# Shaping an antibody against the heme-degrading monooxygenase IsdG

Target, IsdG: MSVVKINAISVPEGAGPELEKRFAARKHAVDQEPGFEGFQLLRPTAGEDRYFVVTTWASEEDFQRWRDGRMPAAHAAEQGGRPAPVATGADLLEFEVVDLG

Starting antibody Fv: VH: QVQLQESGPGLVKPSQTLSLTCSFSGFSINNMSVAAGWIRQPSGKGLEWLAHIAANGEANYNPSLKSRLTISKDTSKNQVSLKITSVTAADTAVYFCAREHYYLDIILSWGQGTLVTVSS VL: DIQMTQSTSSLSASVGDRVTITCRASQSIDSELNWYQQKPGKAVKLLIYWAKFLQSGVPSRFSGSGSGTDYTLTISSLQQEDFATYFCQQSYSDHRTFGQGTKLEIK

Folding the sequences together gives this model.
């Protein structure tokens, strides 16, 4: 089941073009990873003021393997019992893609 | 609220390995927008960036120190560590941990710093 | 390595003064320039990023400008709490580097 991971970025007024320029220069860092399906940078127009960095993965396992790929082997063995991270502000949003037919 | 807390030995003898740990609260080092790093300031001198590590474990190092530096993270403890091998008096400094915004390439938050003295 | 030079190591100024601190890069850094404030006993604070954008919570008397190799931090009307050491830092390369700092002192 495909998953979507969104990092929300707040930028000051007028900084949008600079952010977009930076992403144009480096947006493909993850393109060759197993299970990676796409990258988008979303510019806010209404209802939300933040930019969204959107990555799509073939599965949660594929995302976690990429995220955790440089972790020590002992930490990889702990994946099924991973402690909940310390709660922070809502700058990471996570979704499953529902198959509607 | 975001808090960064350095922990270190205070005093290290020459030729030993210096080990530092930074504990983070108020955010997760496993967040893709987060990189964590280390900066030092020798007495009476400027700031020297040492290393950072991204959520996926990708690390970058100060090239002049790279052979002696190792940065690592422990996501289960929400901690980042730095090791500096074969220390000398030149490694005496205040060591800061830092939270960077991975996509903005800025240092958002700094710890208070911990003094490490290399002395016999 | 990209070297960052703050040619003035200390400045003396009075409350109410307009102060300009300069920073020069050894090569063009495409406005990837940040300014930080350091005070004894306090955490270092981000003031300005990408040469000119004010970090949230930083007073509007702070401003940044410049491009290419030459950058400035300006304090339009100096306040008592602004006496500190100011560092520029480039993030253009993976090896971040800092200027040596400019200490702003009470005249």
């Amino acid at each position: 089941m495909s998953v979507v991971k969104i990092n929300a970025i707040s930028v000051p007024e007028g900084a949008g073009p600079e952010l977009e320029k930076r992403f144009a220069a480096r947006k493909h860092a993850v393109d060759q990873e197993p299970g990676f399906e796409g990258f988008q940078l979303l510019r806010p127009t209404a209802g939300e003021d933040r930019y969204f960095v959107v990555t799509t993965w073939a599965s949660e396992e594929d995302f976690q393997r990429w995220r955790d790929g440089r972790m020590p082997a002992a930490h990889a063995a702990e994946q099924g019992g991973r402690p909940a991270p310390v709660a922070t502000g809502a700058d990471l949003l996570e979704f499953e893609v529902v198959d509607l037919g | 609220q975001v808090q960064l807390q350095e922990s270190g030995p205070g005093l290290v003898k020459p030729s030993q390995t210096l080990s530092l740990t930074c504990s983070f609260s108020g955010f997760s080092i496993n967040n893709m927008s987060v990189a964590a790093g280390w900066i030092r300031q020798p007495s009476g001198k400027g700031l020297e960036w040492l290393a950072h590590i991204a959520a996926n474990g990708e690390a970058n190092y100060n090239p002049s120190l790279k052979s002696r530096l190792t940065i690592s993270k422990d996501t289960s403890k929400n901690q980042v560590s730095l090791k500096i091998t074969s220390v000398t008096a030149a490694d005496t400094a205040v060591y800061f941990c830092a939270r960077e915004h991975y996509y903005l390439d800025i240092i958002l938050s700094w710890g208070q710093g911990t003094l490490v003295t290399v002395s016999s | 390595d990209i070297q960052m030079t703050q040619s003035t190591s200390s400045l003396s100024a009075s409350v109410g003064d307009r102060v300009t601190i300069t920073c020069r890069a050894s090569q063009s850094i495409d406005s990837e320039l940040n300014w930080y404030q350091q005070k004894p006993g306090k955490a270092v604070k981000l003031l300005i990023y990408w040469a000119k954008f004010l970090q949230s919570g930083v007073p509007s008397r702070f401003s940044g400008s410049g491009s290419g190799t030459d950058y400035t931090l300006t304090i339009s009307s100096l306040q008592q709490e602004d006496f500190a050491t100011y560092f520029c830092q480039q993030s253009y390369s993976d090896h971040r580097t800092f200027g040596q700092g400019t200490k702003l002192e009470i005249k």

The prefixes H: and L: mark the antibody's heavy and light chains, each numbered sequentially; unprefixed residues belong to IsdG. Every structure and binding outcome here comes from computation, with nothing measured.

At the start, the heavy chain meets strand residues Asn7, Ile9 and Val53, nearby Phe23, and a helix bearing Phe63, Trp66 and Arg67. The light chain covers the Pro12 loop and the helix carrying Glu18, Lys21 and Arg22.

## Variant 1

Q: Can you tell whether changing H:glycine 57 to tyrosine damages the predicted interface?

A: No, it likely benefits modelled binding, and the change is kept. Glycine in CDR-H2 only grazes Arg67 and Arg70, whereas tyrosine lies against Arg70, Met71 and His75. Its ring probably covers surface that glycine cannot reach.

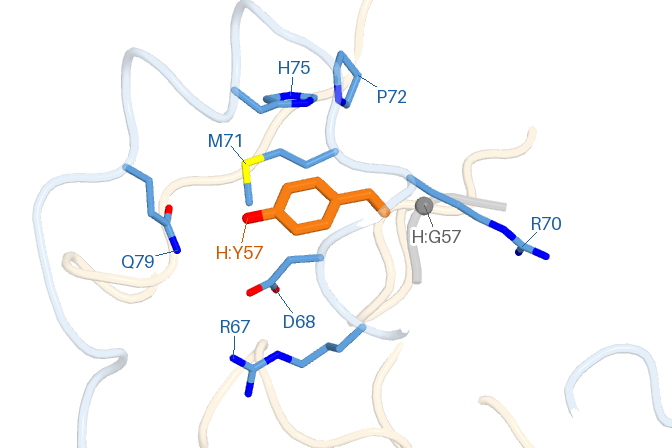
H:glycine 57 to tyrosine near Arg70, Met71 and His75, with the old residue gray, the new one orange and target residues blue. Only one of the repeated predictions is pictured each time, with dashes for its possible hydrogen bonds; a bond that most other predictions lack is treated as absent in the text.

## Variant 2

Q: How would you describe the impact of H:methionine 32 to histidine on predicted binding?

A: Negative, most likely, so methionine stays. In CDR-H1 it rests against Phe63, Trp66 and Arg67. Histidine meets Asn7 and Asp91 instead, the antibody shifts, and H:Tyr57 leaves Arg70. The aromatic patch may prefer a nonpolar partner.

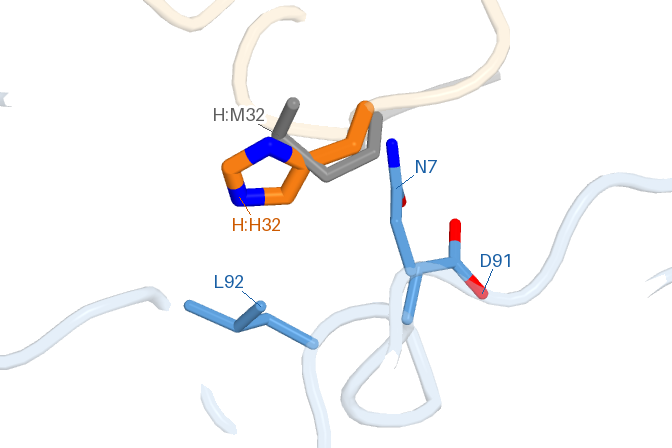
H:methionine 32 to histidine near Asn7, Asp91 and Leu92, with the old binder laid onto the new pose.

## Variant 3

Q: Good or bad for predicted binding: H:tyrosine 57 to histidine?

A: Neither, so tyrosine stays. In a shifted pose, histidine trades Arg70, Met71 and His75 for Asp68 and Gly69, hydrogen bonding to the Asp68 backbone. The new contacts seem to offset the lost ones.

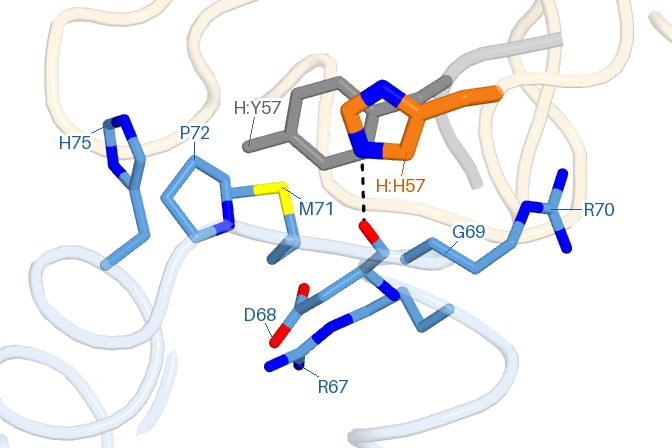
H:tyrosine 57 to histidine beside Asp68, Gly69, Met71 and His75.

## Variant 4

Q: True or false: H:leucine 104 to phenylalanine, with L:serine 31 to aspartate, weakens predicted binding.

A: False; modelled binding barely shifts, and neither change is kept. The pose moves, and phenylalanine in CDR-H3 contacts Val11, Pro12 and Leu19, where leucine touched Ile9. L:Ser31 only brushed Arg22, while aspartate sits near the similarly charged Glu18. Repulsion may cancel a packing gain.

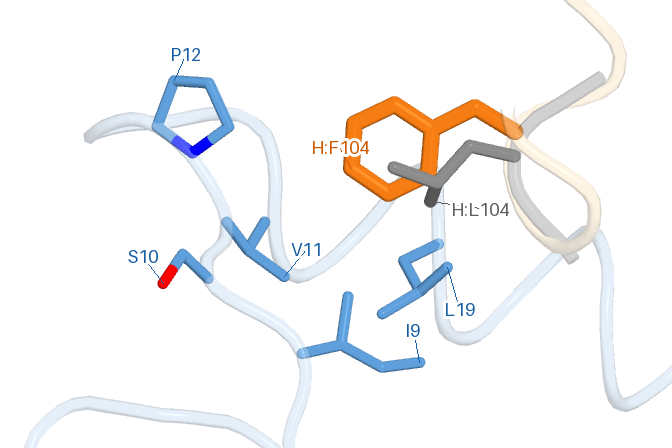
H:leucine 104 to phenylalanine among Ile9, Val11, Pro12 and Leu19.

## Variant 5

Q: Can you tell whether H:methionine 32 to proline, L:glutamate 32 to aspartate and L:phenylalanine 53 to tryptophan together damage the predicted interface?

A: No, they likely benefit modelled binding, and all three carry forward. Proline keeps nonpolar contact with Phe63 and Trp66 while exchanging Arg67 for Leu92. Aspartate preserves the salt bridge to Arg22. Tryptophan covers Pro12, Gly14 and Ala15 as phenylalanine did, but leaves Glu18. Elsewhere, H:Ser33 gains a hydrogen bond to Asn7. Proline might steady its loop, though no single change can be credited.

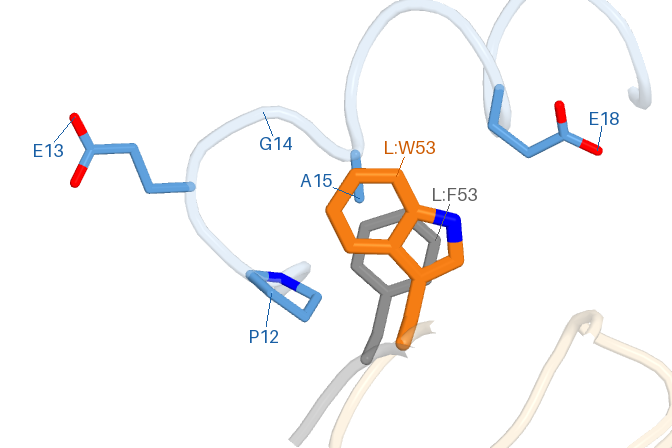
L:phenylalanine 53 to tryptophan beside Pro12, Gly14, Ala15 and Glu18.

## Variant 6

Q: How would you describe the impact of H:asparagine 30 to aspartate, with H:tyrosine 102 to lysine, on predicted binding?

A: Negligible, most likely; neither is adopted. Aspartate retains contact with Arg67 and adds a salt bridge to Arg82. Lysine loses tyrosine's backbone hydrogen bond to Arg26, as does neighbouring H:Tyr103, and the bridge between L:Asp30 and Lys21 disappears. Gains and losses appear to balance.

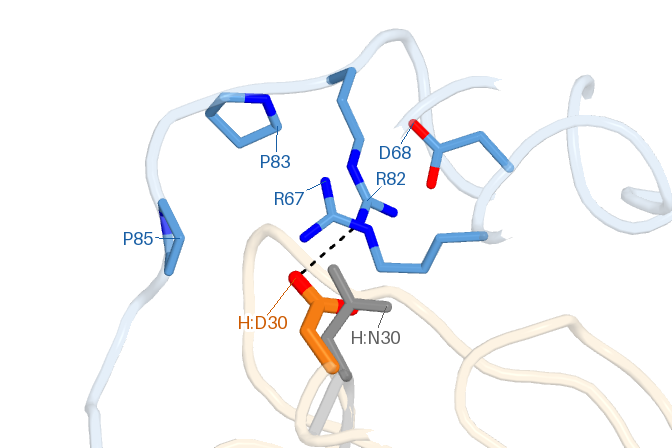
H:asparagine 30 to aspartate near Arg67 and Arg82.

## Variant 7

Q: Good or bad for predicted binding: H:asparagine 30 to aspartate, H:leucine 104 to glutamine and L:tryptophan 53 to arginine?

A: Bad, by a large margin, so all are dropped. Aspartate leaves Arg67 and pairs with Arg82. Glutamine keeps Ile9 and adds hydrogen bonds to Ser10 and Arg22. Arginine bonds to the Gly14 backbone and pairs with Glu18, but gives up Pro12. Meanwhile, H:Pro32 loses Phe63 and Trp66. The new polar contacts probably cannot repay the lost packing, although each change's share is unclear.

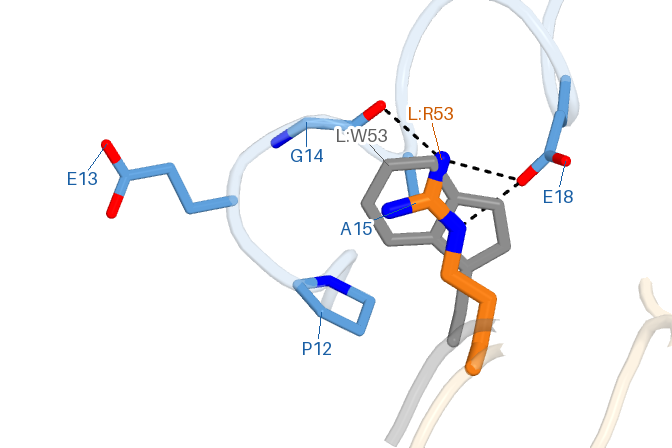
L:tryptophan 53 to arginine near Pro12, Gly14 and Glu18.

## Variant 8

Q: True or false: H:serine 33 to alanine, with H:tyrosine 57 to histidine, weakens predicted binding.

A: False; modelled binding hardly moves, and the best design so far stands. Alanine still touches Asn7 but lacks serine's hydrogen bond. Histidine keeps tyrosine's contact with Asp68, bonds to its backbone and reaches Gly69, which may compensate.

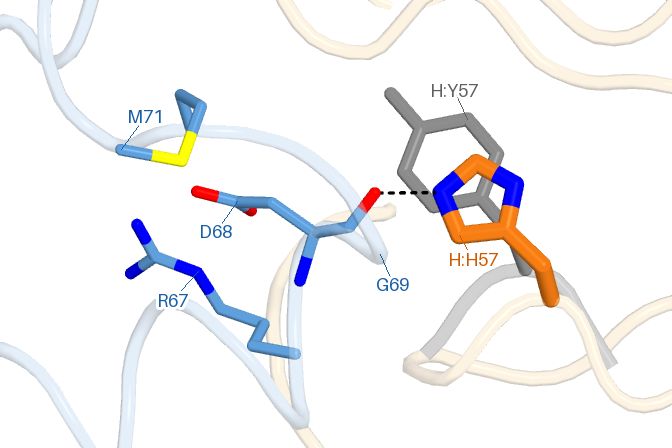
H:tyrosine 57 to histidine beside Asp68 and Gly69.

## Variant 9

Q: Can you tell whether H:serine 28 to leucine, with L:tryptophan 50 to aspartate, damages the predicted interface?

A: Yes, modelled binding likely suffers, and both are discarded. Tryptophan in CDR-L2 spans Glu18, Leu19 and Arg22; aspartate keeps only Glu18, bringing like charges together. Serine skimmed Val86 and Ala87, while leucine finds no lasting partner. The pose shifts, taking H:Pro32 off Phe63 and Trp66. Replacing the ring with an acid is the likelier cause, though it is not isolated.

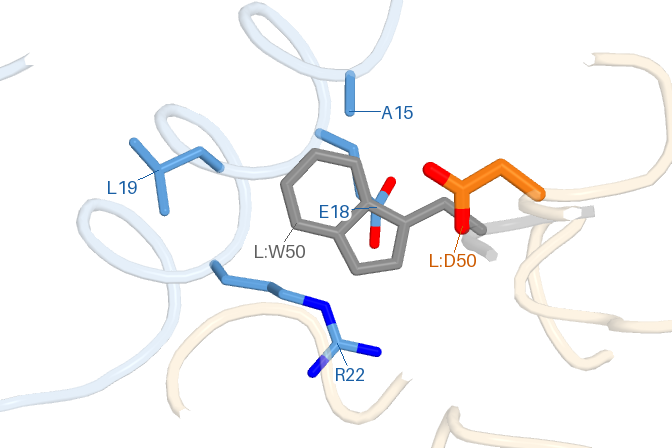
L:tryptophan 50 to aspartate beside Glu18, Leu19 and Arg22.

## Variant 10

Q: How would you describe the impact of L:tryptophan 53 to methionine on predicted binding?

A: Negative, most likely, so tryptophan remains. Methionine holds Ala15 but loses Pro12 and Gly14. Hydrophobicity alone seems insufficient: a broad, flat ring probably suits this loop better than a flexible chain, which also fits arginine's loss of Pro12 in variant 7.

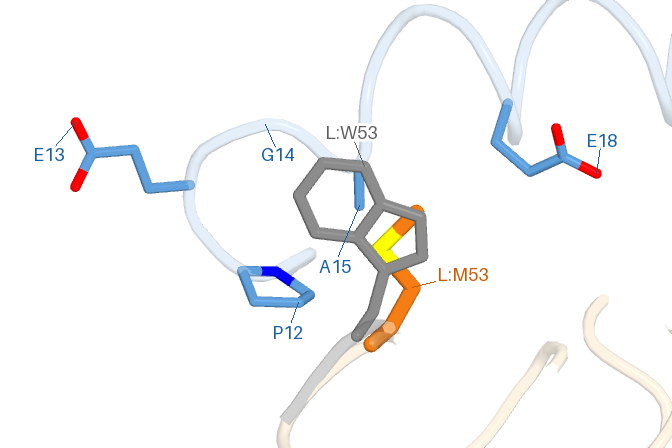
L:tryptophan 53 to methionine near Pro12, Gly14 and Ala15.

## Variant 11

Q: Good or bad for predicted binding: H:tyrosine 57 to serine?

A: Bad, so tyrosine is retained. Serine hydrogen bonds to the Asp68 backbone but loses tyrosine's packing against that residue. Histidine offered both the bond and the packing and held level, while glycine trailed tyrosine. A ring therefore seems to be what matters here.

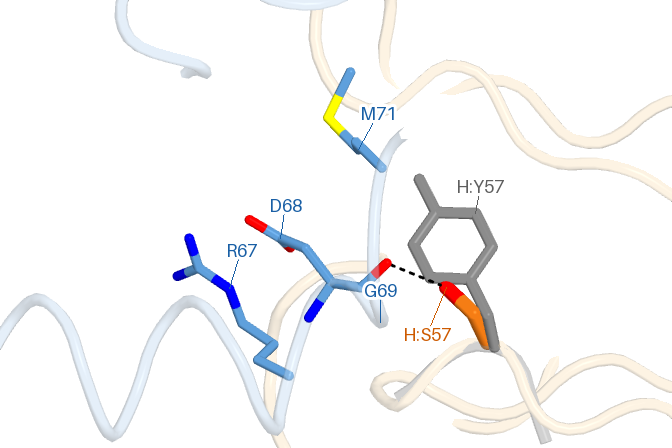
H:tyrosine 57 to serine near Arg67, Asp68 and Gly69.

## Variant 12

Q: True or false: L:serine 31 to tyrosine weakens predicted binding.

A: False; modelled binding is about the same, and serine stays. Both residues hydrogen bond to Arg22 through their own backbone, which may explain why the larger side chain makes little difference.

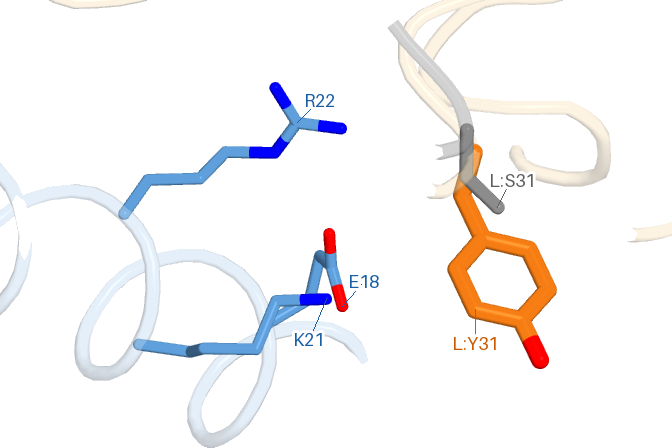
L:serine 31 to tyrosine near Glu18, Lys21 and Arg22.

## Variant 13

Q: Can you tell whether H:glycine 26 to serine, H:tyrosine 103 to phenylalanine and L:tyrosine 49 to leucine together damage the predicted interface?

A: No, modelled binding likely holds, but none is carried forward. Phenylalanine keeps tyrosine's contacts with Asn7, Phe23, Val53 and Arg26 and adds Ile9, suggesting the hydroxyl is dispensable. Leucine takes over L:Tyr49's contact with Pro12. Serine loses only glycine's glancing touch around Thr88.

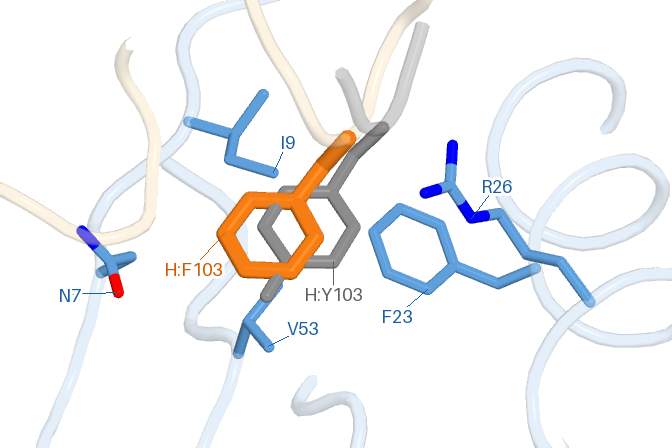
H:tyrosine 103 to phenylalanine among Asn7, Ile9, Phe23 and Val53.

## Variant 14

Q: How would you describe the impact of H:asparagine 30 to leucine, with H:alanine 55 to valine, on predicted binding?

A: Positive, most likely, and both are kept. Leucine retains Arg67 and extends to nonpolar Pro83 and Val86. Valine settles against Trp66 and Arg67, where alanine scarcely reached Arg67. H:Tyr57 and framework residues H:Ile71 and H:Ser72 also engage His75, although H:Pro32 loses Trp66. Broader hydrophobic packing plausibly explains the gain, which belongs to the pair.

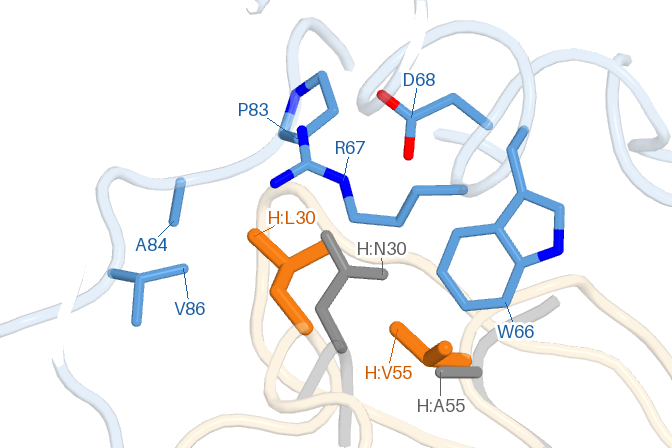
H:asparagine 30 to leucine and H:alanine 55 to valine near Trp66, Arg67, Pro83 and Val86.

## Variant 15

Q: Good or bad for predicted binding: L:aspartate 32 to arginine?

A: Bad, so aspartate stays. Its salt bridge to Arg22 gives way to contact between two positive side chains, and H:Tyr57 loses Arg70, Pro72 and His75. Since glutamate also formed that bridge, the charge reversal is the likely problem.

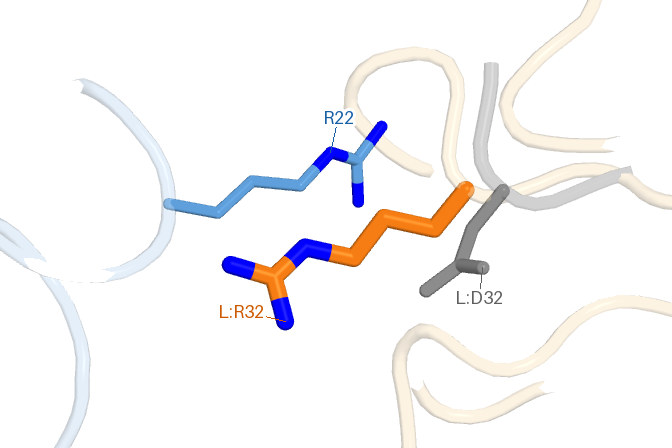
L:aspartate 32 to arginine beside Arg22.

## The resulting design

The best design overall is variant 14: VH: QVQLQESGPGLVKPSQTLSLTCSFSGFSILNPSVAAGWIRQPSGKGLEWLAHIAVNYEANYNPSLKSRLTISKDTSKNQVSLKITSVTAADTAVYFCAREHYYLDIILSWGQGTLVTVSS VL: DIQMTQSTSSLSASVGDRVTITCRASQSIDSDLNWYQQKPGKAVKLLIYWAKWLQSGVPSRFSGSGSGTDYTLTISSLQQEDFATYFCQQSYSDHRTFGQGTKLEIK

It carries H:Leu30, H:Pro32, H:Val55, H:Tyr57, L:Asp32 and L:Trp53, and is predicted to bind far better than the starting antibody. Its confidently modelled interface includes heavy-chain framework contacts along the target's His75 to Ala84 stretch.

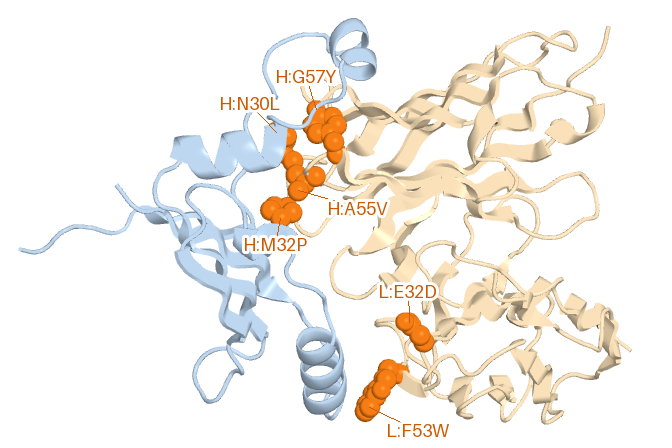
The final complex, with IsdG pale blue, the antibody pale orange and side chains that differ from the start as orange spheres.

## What IsdG wants from a binder

On the heavy chain, the predictions favor nonpolar side chains at H:30, H:32 and H:55, facing the Phe63 to Arg67 helix, Pro83, Val86 and Leu92, although these gains came in combinations. H:57 appears to need a ring, either tyrosine or histidine. At H:103, tyrosine and phenylalanine both fit against Phe23 and Val53.

On the light chain, they favor broad aromatics at L:50, over Leu19, and L:53, over Pro12, with an acid at L:32 to pair with Arg22. L:31 is more tolerant.

The predictions argue against a positive charge at L:32, an acid at L:50, histidine at H:32, small residues at H:57 and flexible chains at L:53. In these models, extra hydrogen bonds and salt bridges are an unreliable substitute for lost packing.